# Shaping a minibinder against a carboxypeptidase regulatory-like domain

The target was a carboxypeptidase regulatory-like domain-containing protein from a Flavobacteriales bacterium. Its binding site combined strands rich in aromatic residues with loops carrying several aspartates.

Target sequence: MKNLYFILLLLLFFSCSKGPGEGGTSMINGRVIHYTTEYNTQTSTNDTLYFPKAGKDVYIIYGNDIHDIYDDNVETDWNGNFQFDFLRKGEYVIYTYIDSNLTGSVDYDFPVFRNITINDNNSINTVNEFILEN

The starting design was a 74-residue minibinder with three helices: QNAPGPFDRERIKQRINRLAEEQGLGDDDIDLIERINNIDQLDDQQLFLLLFRLKRRQERRRRQRRRQRRRRQQ

Co-folded model of the target and the binder:
């Protein structure tokens, strides 16, 4: 009986490793910027304007496969910033969409991805900015 | 930047079918229904685009439900 309890306790210790997901102490953040291009009739040139994209849905996959269904999502703040908290070490995919219309008959959103790995507990991990045509 | 993970056609087809069943496709979705009915004839790029079209459709529906809940609570 004592040996069985000891073996059961050892089995509990062997199950403590986990992959990507919630339950950690790290975070991933980033920013979404949008741009527009306008023709300036006075200068005969195109002007490109960049703005933070507020209220944009940003999605996270716990893992390294862009084909997986997302696990969580957040909206960007007034300055285009987003953050995913309480993450474990592991691989993640962050994505959001740009609008595209390939044929003109059906609206078609195109995904943009950022891969990122959390290697450390208590870390802040910043993805490259999303710079999207609006 | 780089596409993560290996492309697995059967795994992706299974996700497409699950997403389509969960969402329920109707009369306005004829193009989607046709592509799903011919799923074995789609190439890898077509499967990718179909998967994300369905994922995006689900994401939009979840956003709409969140907005409706906020209005009822105000």
């Amino acid at each position: 009986m004592k040996n069985l309890y000891f073996i059961l306790l050892l089995l509990l210790f062997f199950s403590c490793s986990k992959g990507p997901g919630e339950g950690g102490t790290s975070m991933i953040n980033g920013r979404v910027i949008h741009y527009t291009t306008e023709y300036n009739t006075q200068t005969s040139t195109n002007d490109t304007l960049y703005f933070p994209k507020a209220g944009k849905d940003v999605y996270i996959i716990y893992g390294n496969d862009i084909h997986d269904i997302y696990d969580d999502n957040v909206e960007t703040d007034w300055n285009g910033n987003f953050q995913f908290d309480f993450l474990r070490k592991g691989e993640y995919v962050i994505y959001t969409y740009i609008d595209s219309n390939l044929t003109g008959s059906v609206d078609y959103d195109f995904p943009v991805f950022r891969n990122i790995t959390i290697n450390d507990n208590n870390s802040i991990n910043t993805v490259n900015e999303f710079i999207l045509e609006n | 930047q780089n596409a993560p993970g290996p492309f697995d056609r059967e795994r992706i087809k299974q996700r497409i079918n699950r997403l389509a069943e969960e969402q329920g496709l109707g009369d306005d979705d004829i193009d989607l229904i046709e592509r799903i009915n011919n799923i074995d004839q789609l190439d890898d790029q077509q499967l990718f685009l179909l998967l994300f079209r369905l994922k995006r459709r689900q994401e939009r529906r979840r956003r709409q439900r969140r907005r409706q809940r906020r209005r009822r609570q105000q």

All structures and outcomes described here were predicted by computer, and none was checked in the laboratory. Each mutant was made from, and compared with, the best design up to that point, called the parent sequence. Substitutions always refer to the binder.

## The target's aromatic patch and His67 loop

The first mutant was L49V/F52D/R63V, all in helix 3. Leu49 had rested on target Tyr108, Phe52 had lain against target Tyr97, Pro111 and Phe113, and Arg63 had formed a salt bridge with target Asp57. Predicted binding was greatly reduced, and the binder could not be placed reliably. Putting a charged aspartate on a hydrophobic patch was a plausible cause, although the other substitutions may have contributed.

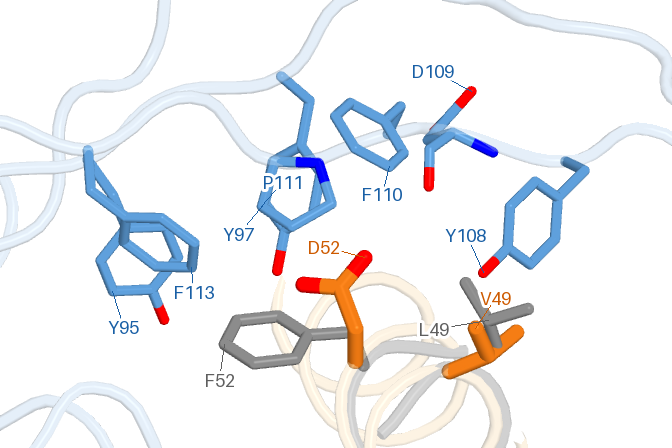
F52D and L49V overlaid on the parent pose near target Tyr97, Tyr108, Pro111 and Phe113, with old side chains gray, new ones orange and target residues blue. Here and below, any dashes link polar atoms that lie close in one sampled model; the description keeps to bonds found in a majority of the models.

I12A shortened a helix 1 residue that had pressed against target His67. This substitution was predicted to be strongly beneficial, and the mutant became the parent sequence. Ala12 only grazed the histidine, but binder Asp8 gained a backbone hydrogen bond to it, and binder Arg11 settled against target Asp65 and His67. In exchange, Arg11 lost its salt bridge to target Asp68, and binder Arg15 lost some packing. The branched isoleucine had probably crowded this loop.

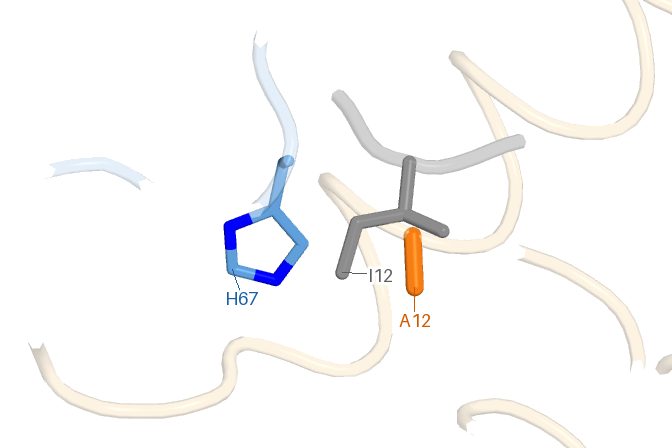
I12A beside target His67.

In N2D/L19V/L51A, Asn2 had brushed target Asn115, while Leu19 and Leu51 had leaned on target Ile69 and His67, respectively. The combination was predicted to be highly deleterious. No dependable pose emerged, so the cause was uncertain, but shortening both leucines may have removed support for the target loop.

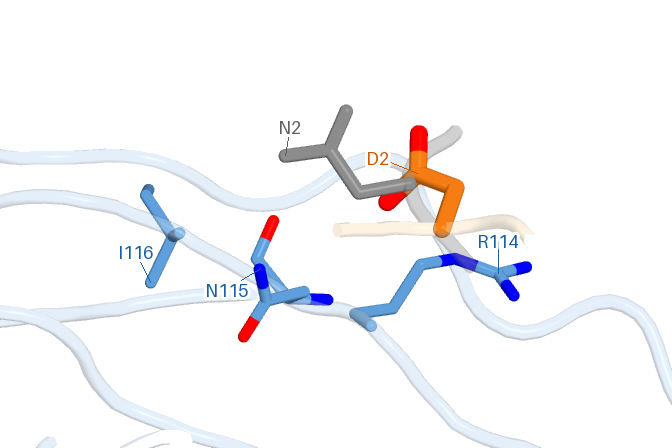
N2D superimposed on the parent pose, near target Arg114, Asn115 and Ile116.

## Around the target's acidic loops

Next came N2Y/R56S/R57Q. Arg56, in helix 3, had formed salt bridges with target Asp99 and Asp109, hydrogen-bonded to target Tyr59 and lain across target Tyr97 and Val106. Asn2 and Arg57 had made only light contact with target Asn115 and Asp107, respectively. Predicted binding fell sharply. Ser56 kept just the contact with target Tyr97, Tyr2 grazed target Phe113, and Gln57 had no lasting partner. Serine is too short and lacks the charge to replace arginine between the aspartates, which likely contributed.

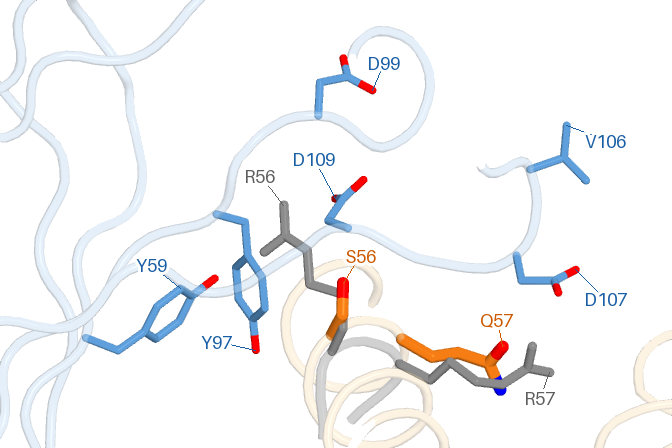
R56S and R57Q with target Tyr59, Tyr97, Asp99, Asp107 and Asp109.

R11Q/F48V/F52I replaced an arginine that had touched target His67 and paired with target Asp65, along with two phenylalanines. Together, their rings had covered target Ile66, Tyr97, Phe110, Pro111 and Phe113. This mutant was predicted to be severely deleterious, and its position on the target was unresolved. Smaller, branched side chains probably could not cover the same surface, and the lost charge may have added to the cost.

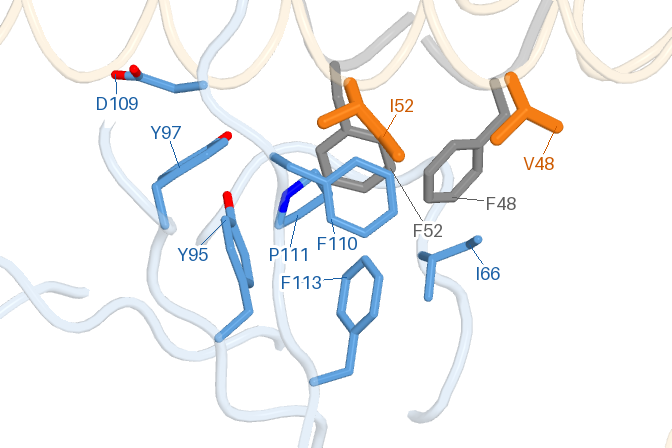
F52I and F48V laid onto the parent pose, facing target Ile66, Tyr97, Phe110, Pro111 and Phe113.

A3L/R11K/N17R also altered Arg11, the partner of target Asp65 and His67. Ala3 had only skimmed target Asn115, and Asn17 had no regular contact. Predicted binding was improved, and all three substitutions were carried forward. Lys11 kept the salt bridge and the histidine contact, Leu3 lightly touched target Ile66, and Arg17 remained unengaged. Binder Pro4 gained packing against target Val93 and a backbone hydrogen bond to target Asn115. A better-seated N-terminal loop may have helped, but no single substitution could be credited.

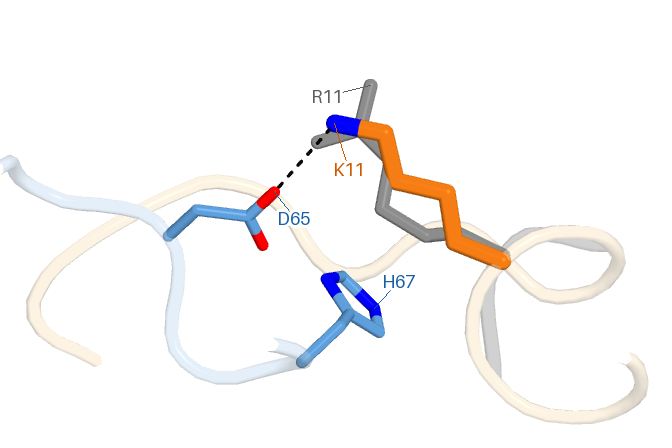
R11K next to target Asp65 and His67.

## The binder's N-terminal loop and helix 3

In P4Y/Q58V/E59L, Pro4 had contacted target Ile66, Val93, Phe113 and Asn115, and Gln58 had rested on target Ile69. Glu59 had sat among target Tyr59, Tyr70, Tyr95 and Tyr97, hydrogen-bonding to the last two. The result was a large reduction in predicted binding. Tyr4 retained only target Phe113, Val58 stayed on target Ile69, and Leu59 shifted toward target Asp57 and Asn73. A leucine side chain cannot accept hydrogen bonds from tyrosine hydroxyls, a likely cost alongside the loss of proline.

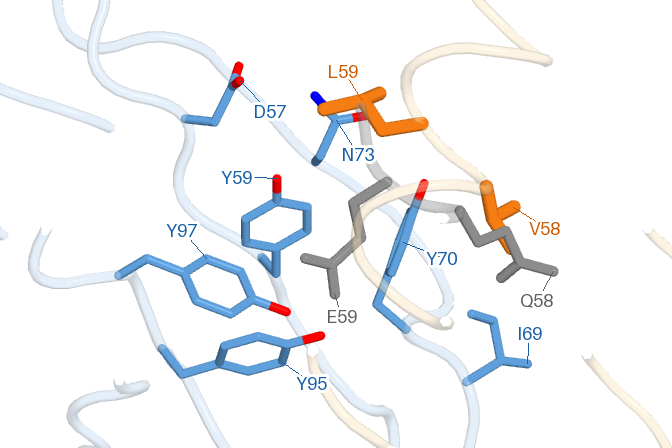
E59L and Q58V among target Asp57, Tyr59, Ile69, Tyr70, Tyr95 and Tyr97.

P4L/K55R/R62M changed the same proline and two helix 3 residues. Lys55 had donated hydrogen bonds to the backbone of target Ile66 and Asp68, and Arg62 had lain along target Ile69 and Tyr70. Predicted binding was much reduced. Arg55 kept the backbone bonds and added one to target His67, but Leu4 had no stable contact and Met62 hardly reached target Tyr70. The lost packing offered a likelier explanation, though arginine's extra bulk could not be excluded.

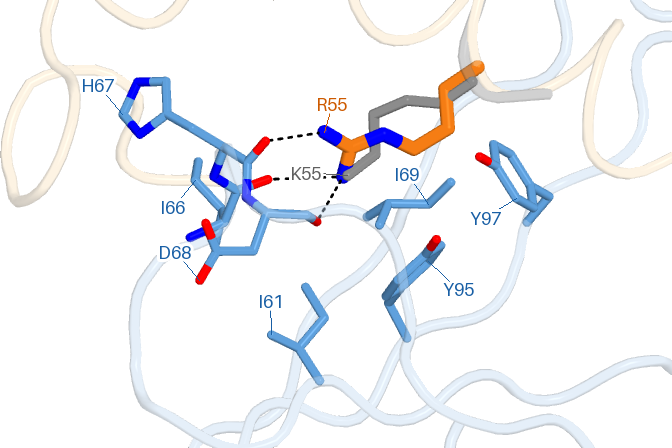
K55R beside target Ile66, His67, Asp68 and Ile69.

Before A12R/F52Y/R53E, Ala12 had grazed target His67, Phe52 had met target Tyr95, Tyr97, Pro111 and Phe113, and Arg53 had paired with target Asp107. These substitutions were predicted to be strongly deleterious and gave no trustworthy pose. Crowding at the histidine, a buried tyrosine hydroxyl and repulsion between glutamate and aspartate were all possible causes.

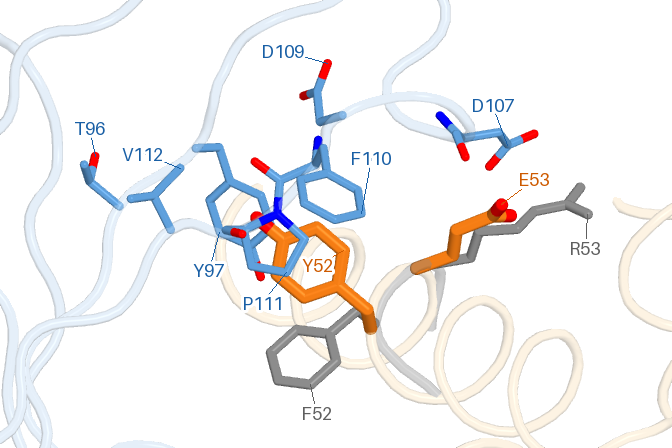
F52Y and R53E overlaid on the parent pose, near target Tyr97, Asp107 and Pro111.

P4M changed only the proline lying against target Ile66, Val93 and Phe113. Predicted binding dropped steeply. Met4 touched target Phe113 and Asn115 but lacked the other packing and the backbone hydrogen bond, and binder Phe52 lost contact with target Tyr95. Proline's ring restricts the backbone, so it may have held the loop in a shape that flexible methionine could not maintain.

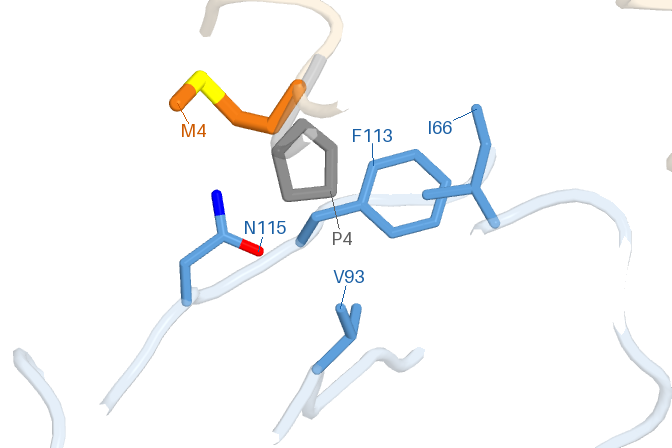
P4M with target Ile66, Val93, Phe113 and Asn115.

A12F/R57P/R67F involved residues with only glancing contacts: Ala12 with target His67, Arg57 with target Val106 and Asp107, and Arg67 with target Glu75. The mutant was predicted to be highly deleterious, with no reliable placement. Phenylalanine may have crowded the histidine, while proline, which lacks a backbone amide hydrogen, may have disrupted helix 3.

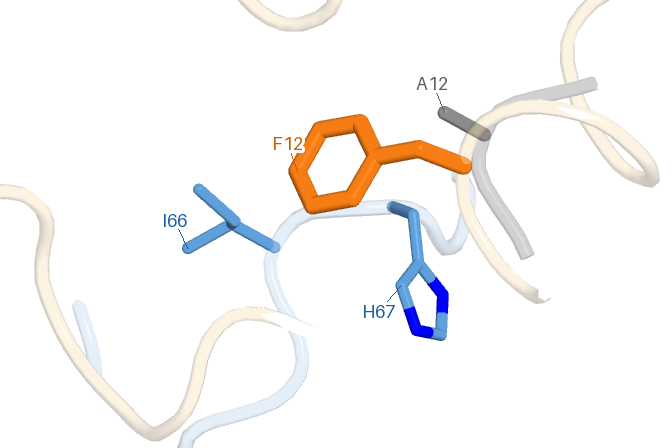
A12F near target Ile66 and His67.

P4Y/K55Y/E59N replaced the proline on target Phe113, the lysine bonded to the target's loop backbone and the glutamate among its tyrosines. Predicted binding was greatly reduced, and the binder adopted a different pose. Tyr4 now met target Ile33, Tyr50 and Ile131, Tyr55 met target Thr36 and Phe51, and Asn59 found no steady partner. Removing several anchors together probably left too little to hold the original arrangement.

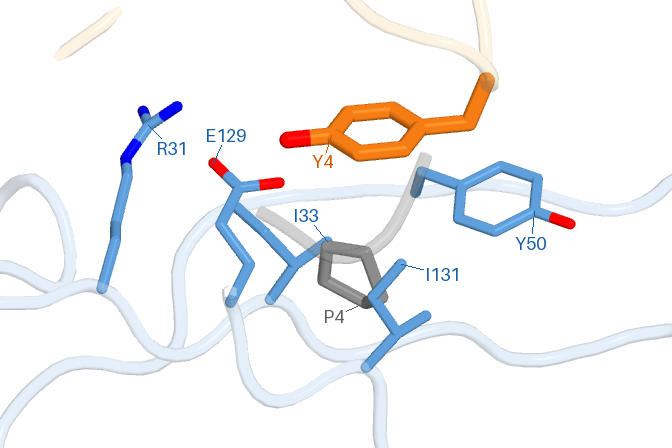
P4Y near target Ile33, Tyr50 and Ile131, with the parent binder laid onto the mutant's pose.

## Arginines along the binder's helices

In L51F/F52V/R66E, Leu51 had touched target His67 and Phe52 had occupied the aromatic patch. Arg66 had formed a salt bridge with target Asp57 and a hydrogen bond with target Asn73. A large loss of predicted binding followed, and no convincing complex was obtained. Valine probably underfilled the patch, while the charge reversal and the added bulk at position 51 may also have mattered.

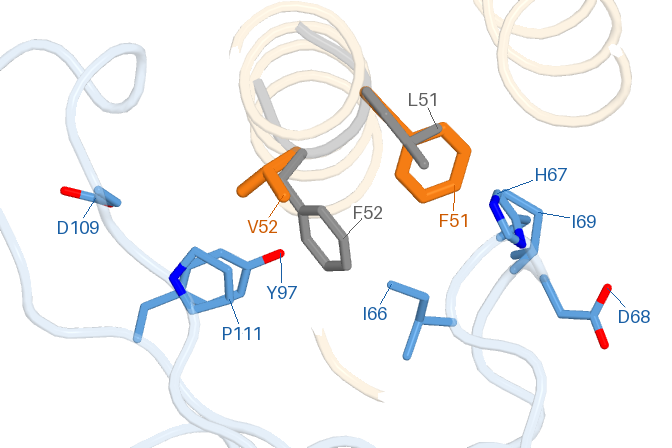
F52V and L51F superimposed on the parent pose, beside target His67, Tyr97 and Pro111.

D8S/R15L/R60V altered Asp8, which had a backbone hydrogen bond to target His67, Arg15, which had paired with target Asp68, and Arg60, which had rested on target Val106. The set was predicted to be strongly deleterious. Ser8 preserved its bond, Leu15 traded the salt bridge for packing on target His67 and Ile69, and Val60 lost contact. Binder Pro4 also lost its bond to target Asn115. The new hydrophobic contacts apparently did not make up for these losses.

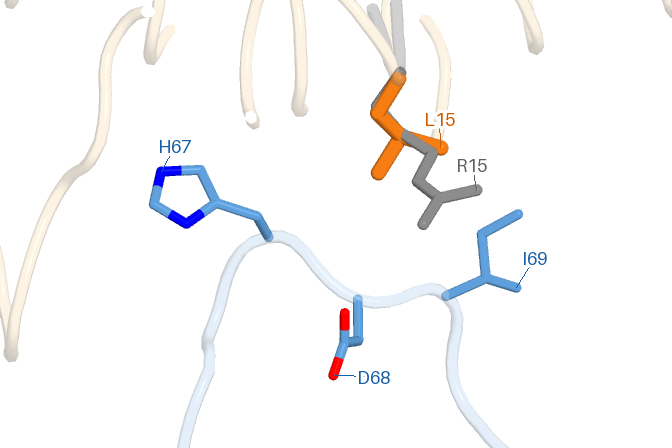
R15L with target His67, Asp68 and Ile69.

R61L replaced a helix 3 arginine that had no persistent contact with the target. Predicted binding was essentially unchanged, and the parent sequence was retained. Leu61 found no partner either, suggesting that this position contributed little to the interface.

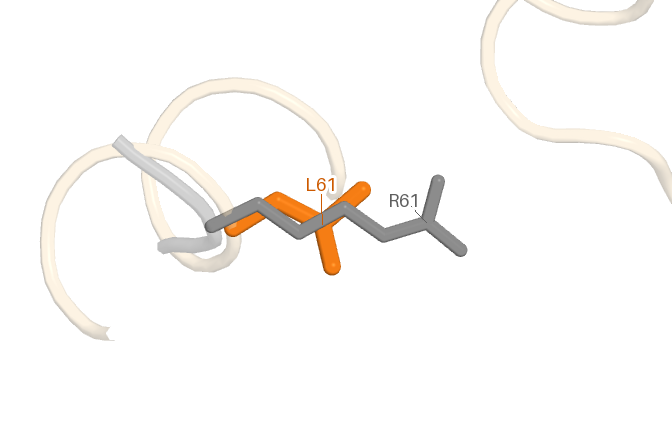
R61L, with no target residue close enough to be drawn.

In P6G/L32M/R63K, Pro6 had brushed target His67, Leu32 in helix 2 had no steady contact, and Arg63 had formed salt bridges with target Asp57 and Glu75. The combination was predicted to be beneficial and was kept. Lys63 preserved both bridges and added packing against target Asp57, while Gly6 still grazed the histidine and Met32 stayed unengaged. Binder Phe7 moved from target His67 to Ile66, and binder Pro4 gave up its packing on target Val93 and its bond to target Asn115, so those interactions seemed dispensable. These mixed changes did not clearly explain the gain.

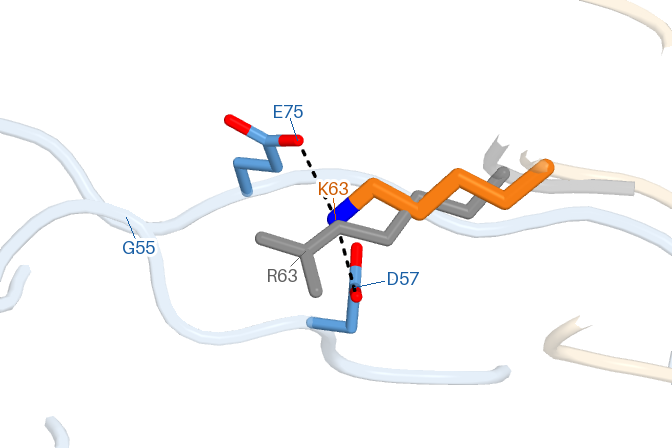
R63K near target Gly55, Asp57 and Glu75.

## The interface as a whole

The best design carried A3L/P6G/R11K/I12A/N17R/L32M/R63K. Its interface was modelled with confidence, and its predicted binding was greatly improved over the start.

Final sequence: QNLPGGFDREKAKQRIRRLAEEQGLGDDDIDMIERINNIDQLDDQQLFLLLFRLKRRQERRRKQRRRQRRRRQQ

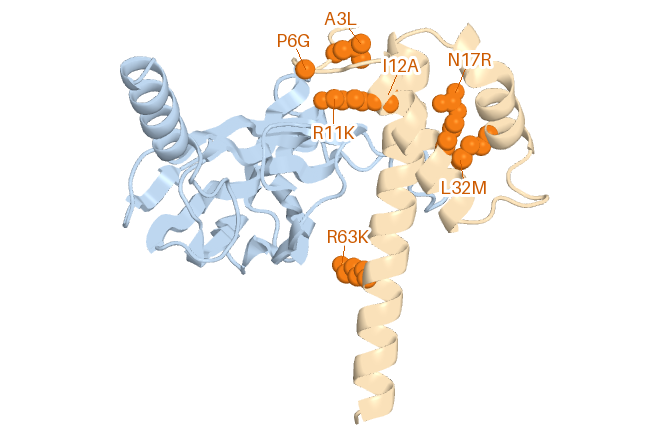
The final complex, with the target pale blue, the binder pale orange and side chains that differ from the start shown as orange spheres.

The clearest lessons came from single substitutions. The predictions favored a small alanine at binder position 12, beside target His67, and proline at position 4, against target Ile66 and Phe113. Position 61 tolerated either arginine or leucine.

The other preferences were inferred from contacts and combined substitutions, so they were less certain. In the binder, the predictions favored Phe48 and Phe52 over the aromatic patch, with Leu19 and Leu51 supporting the target's His67 loop. They also favored Lys55 donating hydrogen bonds to that loop's backbone and Glu59 accepting them from target Tyr95 and Tyr97. Around this core, long, positively charged side chains at binder positions 11, 15, 56 and 63 matched the target's acidic residues. The changes to avoid, according to these predictions, were adding bulk at position 12, replacing Pro4, shrinking the central phenylalanines, putting proline into helix 3, and removing or reversing charges that had partners on the target.